# Reshaping a nanobody's interface with FliT

The target was the flagellar protein FliT from Bacillus: MSQVQEIYDLTTRLYELLKVEGTNEERDVVIPEVDLLLIKRQELLDQLKDPFSDEEKLMGQEIIEMNRVIDEKMVHLKSTIQADINKLKKQKSSNEKYTNPYKNVSLDGTFFDKKK

The starting binder was a 125-residue nanobody: QVQLVESGGGSVQAGGSLRLSCVASGDTDSIRAFGWFRQAPGKEREGVAALSVAFEYTYYADSVKGRFTVSLDNAKNTVYLQMNSLKPEDTALYYCAAGPDRLKLSLRPEDYDYWGQGTQVTVSA

Predicted structure:
Amino acid sequence: MSQVQEIYDLTTRLYELLKVEGTNEERDVVIPEVDLLLIKRQELLDQLKDPFSDEEKLMGQEIIEMNRVIDEKMVHLKSTIQADINKLKKQKSSNEKYTNPYKNVSLDGTFFDKKK
Amino acid sequence: QVQLVESGGGSVQAGGSLRLSCVASGDTDSIRAFGWFRQAPGKEREGVAALSVAFEYTYYADSVKGRFTVSLDNAKNTVYLQMNSLKPEDTALYYCAAGPDRLKLSLRPEDYDYWGQGTQVTVSA
Repeated sequence: MSQVQEIYDLTTRLYELLKVEGTNEERDVVIPEVDLLLIKRQELLDQLKDPFSDEEKLMGQEIIEMNRVIDEKMVHLKSTIQADINKLKKQKSSNEKYTNPYKNVSLDGTFFDKKK
Repeated sequence: QVQLVESGGGSVQAGGSLRLSCVASGDTDSIRAFGWFRQAPGKEREGVAALSVAFEYTYYADSVKGRFTVSLDNAKNTVYLQMNSLKPEDTALYYCAAGPDRLKLSLRPEDYDYWGQGTQVTVSA
């Protein structure tokens, strides 16, 4: 199996995984698989060497078309994840305000205030 | 680092043709995609055409399909934009762009790392 064919198969898998609009729980299962497929595909892309046969060029064109859709879906997915993170940070900040009376004595650097 | 230098701009009447050239120099082996972009006064920069180096795949904005053709002379590290049937609305500063990604063939400026200075195309009614 050529490297272009392997990249095609991985790209097809990414395309199918990202095609389905899922629940938050379904996204949590899909995200790790997408990350693994992206890493594997990038390793193959890094090894990929010219020249390519006419058949490989046609597969490459199909890979590029699928990748445009994949990129659009990943941008949307990243936006959704960022919104969920912001909700969690807001919830965590509220809880810390009520449950941590020592918030002002944090380990992030305010404890080491270097008044000269 | 990669340098891109456009040429071939000028003034032409509607219906005419121009051929833009973009010569790449420097670390040209790292270039996997080329794009042509344009910016008219008071408008945002928009993608016109893109080309995959390895797979020879081309992609065009709907507004230029059938009129513009992008091509590459890889031996000369030169990408061309043949512009036919030009219209006054094609008047803009045209930019060549280059990027390192084999799979990102896009008309979005943020996907490209290197840019030329631009060459002016003016189309009179």

Let's look first at the site. FliT offered a helical surface with the nonpolar L45, I63 and I64 among polar neighbours, and beside it a loop carrying L48, D50 and F52. The nanobody met this surface with CDR2 and CDR3. Numbering is sequential along each chain, not by an antibody scheme, and every change is in the binder. Structures and binding effects alike were evaluated in silico, with nothing measured.

## The target's loop and neighbouring helices

We began with A54G in CDR2, where the alanine rested against the target's F52. Predicted binding was stronger, and this became the current lead. The glycine only grazed FliT's D50, F52 and K57, but the binder's R102 gained a salt bridge to D50 and contact with F52. Removing the methyl group may have let that arginine settle against the target's loop.

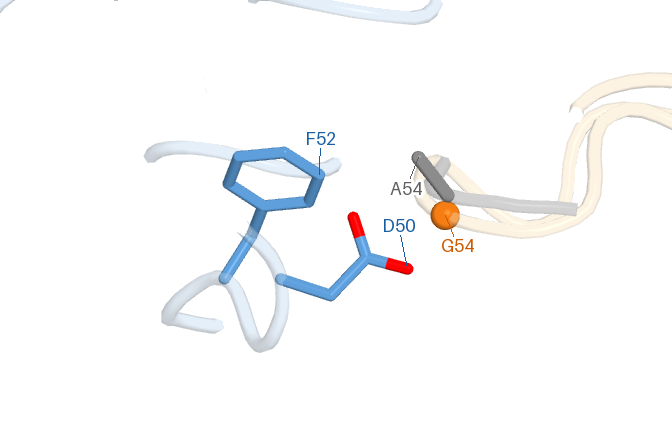
A54G beside the target's D50 and F52, with the old side chain gray, the new one orange and target residues blue. In every panel, a dashed line is a polar contact in that particular model; some don't hold up in repeat predictions, and the text doesn't count them.

Next came L103I in CDR3. The leucine lay against the target's R41, L45, I63 and N67, with a backbone hydrogen bond to N67. The variant was predicted to bind more tightly and took over as the current lead, carrying G54 and I103 forward. Isoleucine lost the hydrogen bond but kept those neighbours and added FliT's I64. Branching closer to the backbone probably suited this nonpolar patch.

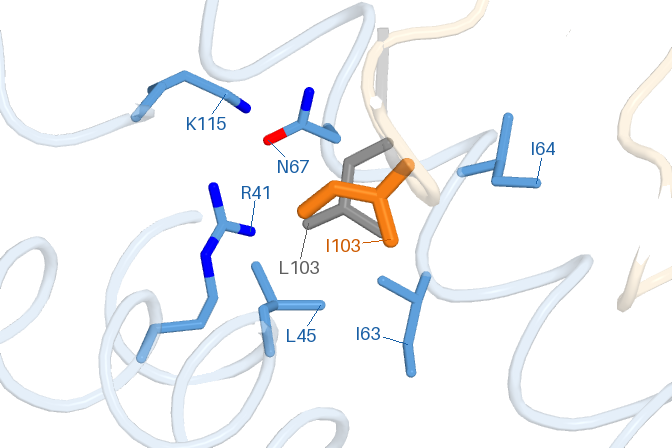
L103I among the target's R41, L45, I63, I64 and N67.

The third step combined F55M, R102L and L105W. F55 sat against the target's F52, G60 and I64, with a backbone hydrogen bond to Q61. R102 engaged FliT's L48, D50 and F52, while L105 touched its I64. Predicted binding was much weaker. Methionine kept the phenylalanine's partners and added the target's K57, but L102 made only glancing contact and W105 found no steady partner. New polar contacts from the binder's R32 and R108 apparently did not compensate, though no single change could be blamed.

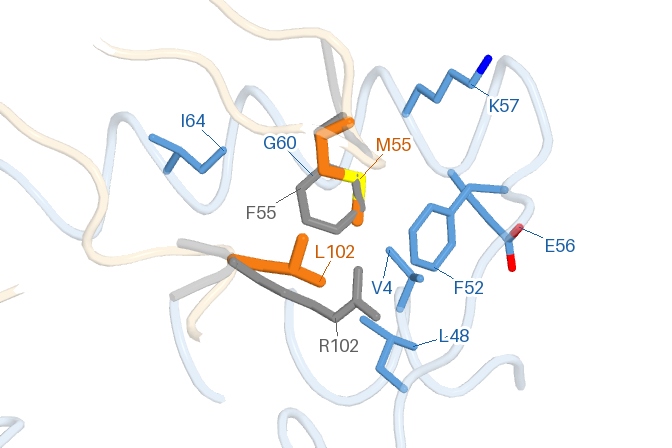
F55M and R102L near the target's L48, F52, K57, G60 and I64.

Then we had S52K, G54K and K104R. The old residues made only light contact: S52 with the target's I64, G54 with its D50, F52 and K57, and K104 with its N67 and D71. This design was predicted to bind far more weakly, and it could not be placed on FliT with confidence. Two long, charged side chains may have been hard to accommodate in CDR2, but without a reliable structure that remained a guess.

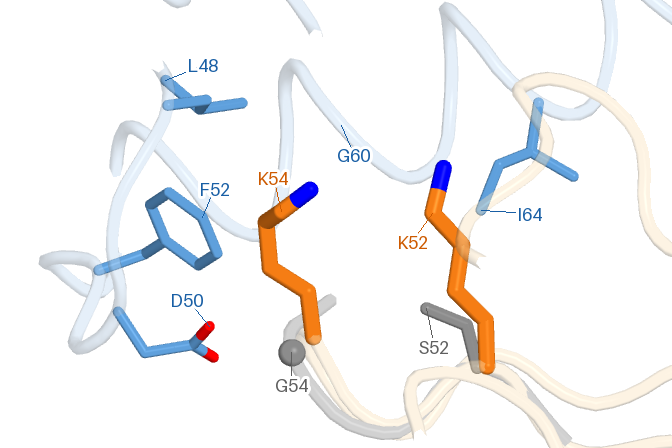
G54K and S52K, laid onto the earlier design's pose, near the target's L48, D50, F52 and I64.

## The patch around the target's L45 and I63

I103Y replaced the isoleucine that touched FliT's R41, L45, I63, I64 and N67. The result was much weaker predicted binding. Tyrosine kept only L45 from that set and hydrogen-bonded to the target's Q42, while the binder's R102 lost its hold on L48. The large ring probably could not fit where the compact isoleucine had.

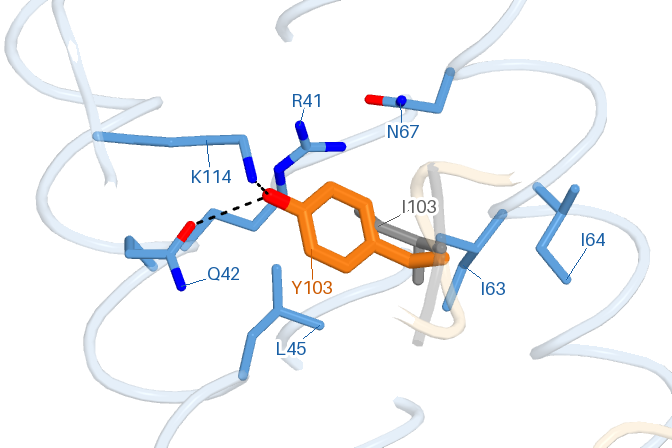
I103Y with the target's R41, Q42, L45, I63, I64 and N67.

The following step joined F34V, I103L and K104P. F34, in CDR1, had no steady partner, I103 occupied the patch we just saw, and K104 brushed the target's N67 and D71. Predicted binding fell sharply. V34 made no steady contact either, and P104 leaned on FliT's D71. Leucine reached only the target's R41 and L45, and the binder's L105 lost I64. Leucine had made more contacts in the starting design, so perhaps the proline, or the change at 34, altered how CDR3 sat.

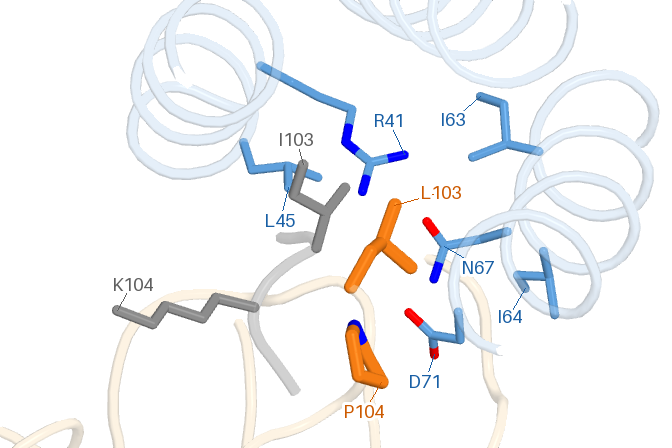
I103L and K104P, with the old binder laid onto the new pose, near the target's R41, L45, I64, N67 and D71.

## CDR2 along the target's helix

Y57D exchanged a tyrosine that lay across FliT's Q61, I64 and E65 and hydrogen-bonded to E65. Predicted binding was about the same, so the current lead stayed. Aspartate held on to Q61 alone and put its negative charge near E65. You might expect a penalty for that, and the contacts did not explain its absence. The tyrosine may have contributed less than it appeared to.

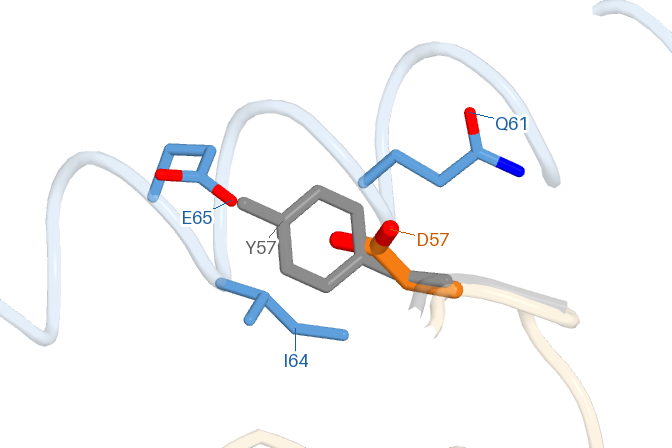
Y57D beside the target's Q61, I64 and E65.

Now consider G54A, F55L and I103L together. G54 skimmed the target's loop, F55 lay against its F52, G60 and I64, and I103 covered the patch around its L45 and I63. The combination was predicted to bind much more weakly. A54 touched FliT's F52 again, and L55 kept the ring's neighbours and added K57 but lost the backbone bond to Q61. L103 now met the target's L45, L48 and G60, and the binder's E56 no longer pressed against K57. Undoing both earlier gains probably mattered, so the cost of F55L itself was unclear.

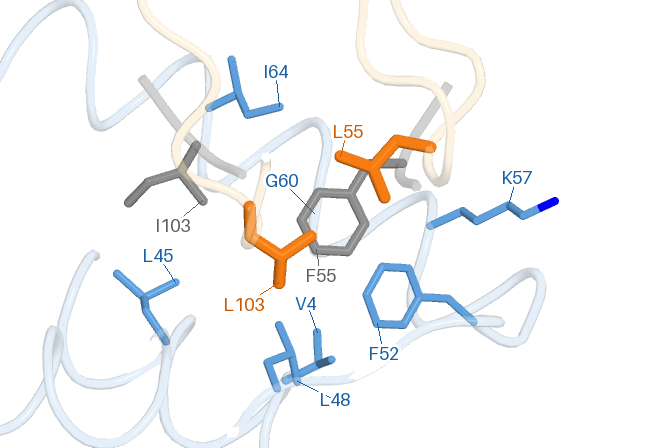
F55L and I103L near the target's L45, L48, F52, K57, G60 and I64.

F55V changed just the phenylalanine, which spanned the target's F52, G60 and I64 and bonded through its backbone to Q61. Here predicted binding was far weaker. Valine kept the hydrogen bond and touched FliT's F52, G60 and Q61, but fell short of I64. A glycine such as the target's G60 leaves a hollow on a helix, and valine was probably too small to fill it.

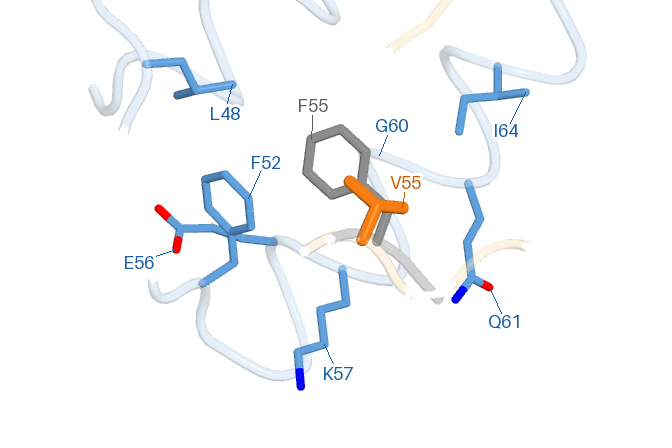
F55V with the target's F52, G60, Q61 and I64.

With Y57N we returned to the tyrosine over FliT's Q61, I64 and E65. The variant was predicted to bind more weakly. The nanobody shifted, leaving asparagine in faint contact with the target's Q42, L45 and D46. The binder's F55 lost its bond to Q61, Y59 lost the target's R68, and R102 no longer lay against L48. Since the similarly sized aspartate had been tolerated, losing the ring could not be the whole explanation.

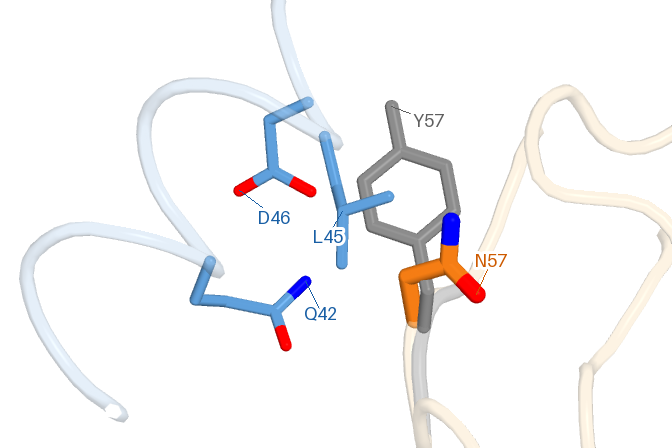
Y57N, with the old binder laid onto the new pose, near the target's Q42, L45 and D46.

## The polar side chains of CDR3

K104E reversed the charge of a lysine that only brushed the target's N67 and D71. Predicted binding hardly moved, and the change was not kept. Glutamate gained a hydrogen bond to N67 but sat near the like-charged D71. Those effects may have cancelled, or this position may simply have mattered little.

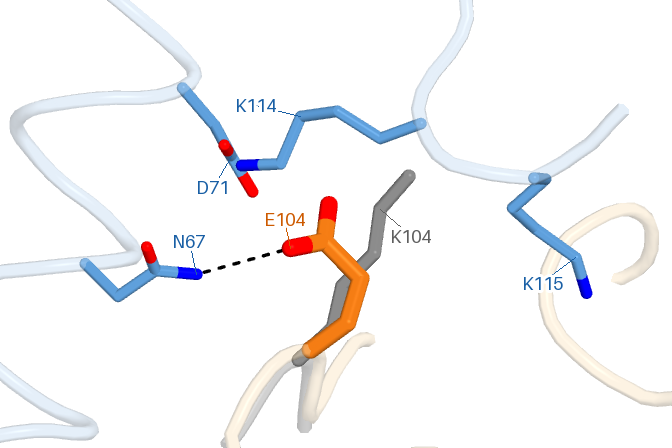
K104E near the target's N67, D71, K114 and K115.

R102F replaced the arginine that touched FliT's L48 and F52, hydrogen-bonded to the L48 backbone and formed a salt bridge with D50. The variant was predicted to bind about as tightly as the current lead, which stayed in place. The ring lay against the target's L48, K49 and F52. Elsewhere, the binder's R108 gained a salt bridge to D71, while I103 lost I64. Nonpolar contact with this loop could apparently stand in for the arginine's polar bonds.

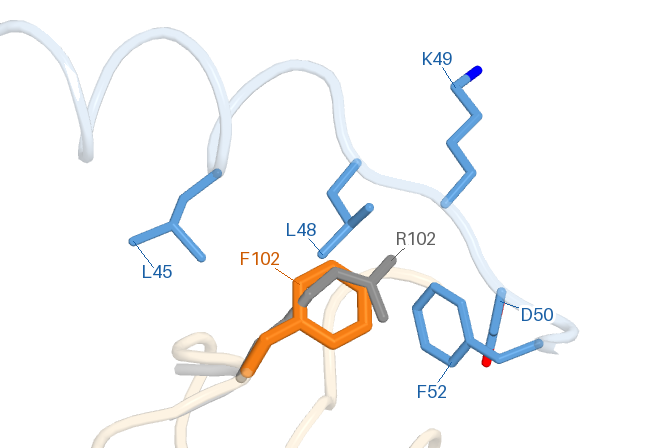
R102F beside the target's L48, K49, D50 and F52.

## Around the target's F52 and I64

Another step brought together G54L, F55S and Y57W. G54 grazed the target's loop, F55 covered its F52, G60 and I64, and Y57 lay along its Q61, I64 and E65. Predicted binding was much weaker, and no trustworthy arrangement of the complex emerged. Given the valine result, the small, polar serine at 55 was a plausible culprit, but the three changes were not separated.

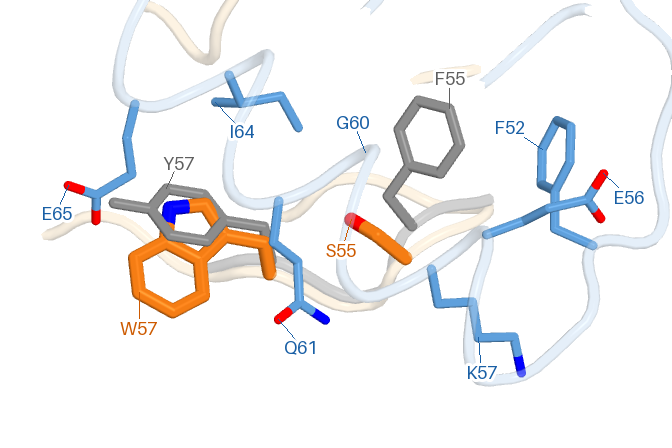
F55S and Y57W, laid onto the earlier design's pose, near the target's F52, G60, Q61, I64 and E65.

F55Y added a hydroxyl to the ring that sat against FliT's F52, G60 and I64. That gave weaker predicted binding. Tyrosine kept all those partners and the backbone bond to Q61, so the contacts alone offered no explanation. Perhaps the hydroxyl was crowded, or partly buried without a hydrogen-bonding partner.

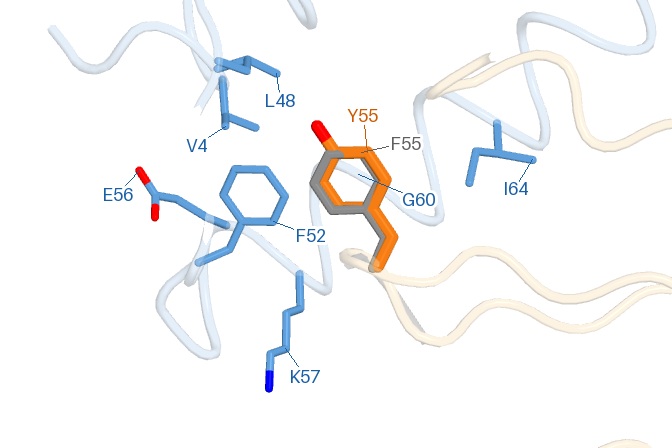
F55Y among the target's L48, F52, G60 and I64.

Then came G54F, Y59R and R102A. G54 lightly touched the target's D50, F52 and K57, Y59 rested on its R68, and R102 held its L48, D50 and F52. This design was predicted to bind more tightly and became the current lead, with all three changes kept. F54 now lay against L48, D50 and F52, the arginine's former partners. A102 only grazed FliT's I64, and R59 had no steady contact. In CDR1, the binder's R32 gained hydrogen bonds to the backbone of the target's L45 and D46. Shortening residue 102 may have made room for both F54 and R32, although no change here was tested alone.

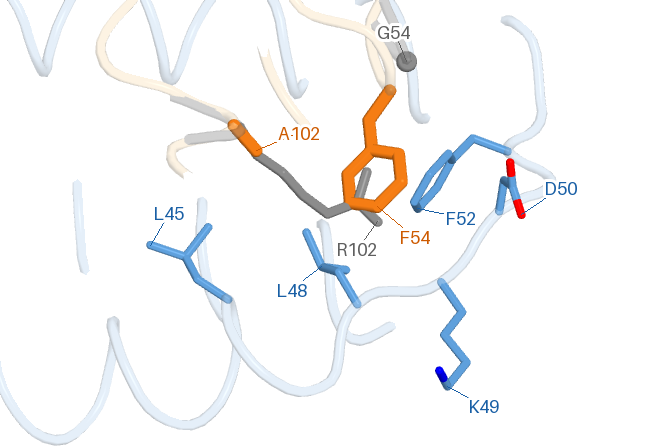
G54F and R102A beside the target's L45, L48, D50 and F52.

On that background, Y57E replaced the tyrosine, still against FliT's Q61, I64 and E65 and hydrogen-bonded to E65. Predicted binding was essentially unchanged, and the tyrosine stayed. Glutamate kept Q61 and I64 but lost E65. As with aspartate, the result suggested that this hydrogen bond was dispensable.

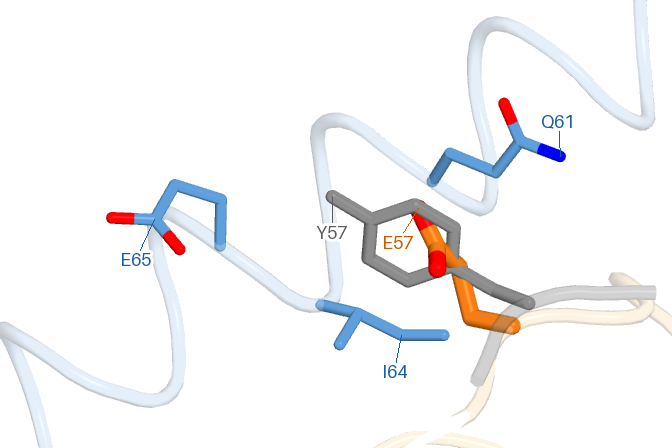
Y57E with the target's Q61, I64 and E65.

## What FliT wants from a binder

The best design came from step 15 and differed from the start by A54F, Y59R, R102A and L103I. It was predicted to bind far more tightly than the starting nanobody, with a confidently modelled interface.

Here is its sequence: QVQLVESGGGSVQAGGSLRLSCVASGDTDSIRAFGWFRQAPGKEREGVAALSVFFEYTRYADSVKGRFTVSLDNAKNTVYLQMNSLKPEDTALYYCAAGPDAIKLSLRPEDYDYWGQGTQVTVSA

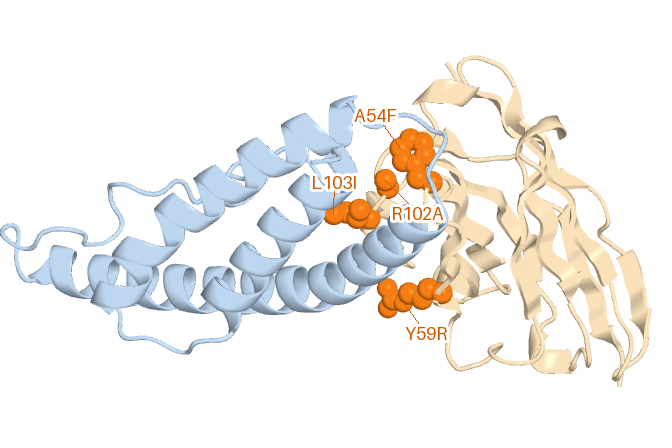
The whole final complex, with the target pale blue, the binder pale orange and side chains that differ from the start as orange spheres.

So what did the predictions favor? They favored two nonpolar anchors. At binder position 55, phenylalanine covered the target's F52, G60 and I64. At 103, isoleucine fitted against its L45, I63, I64 and N67. The binder's L105 added contact with I64, and its E56 formed a salt bridge with FliT's K57, though neither was tested alone.

Positions 54 and 102 were best considered as a pair facing the target's loop. Glycine at 54 went with arginine or phenylalanine at 102, while the best design paired phenylalanine at 54 with alanine at 102. There, the binder's R32 also bonded to the backbone of FliT's L45, D46 and L48. Positions 57 and 104 tolerated acidic side chains without a predicted gain.

The predictions argued against valine or tyrosine at 55, tyrosine at 103 and asparagine at 57. They also advised caution with lysines at 52 and 54 or proline at 104, which appeared only in combinations with much weaker predicted binding.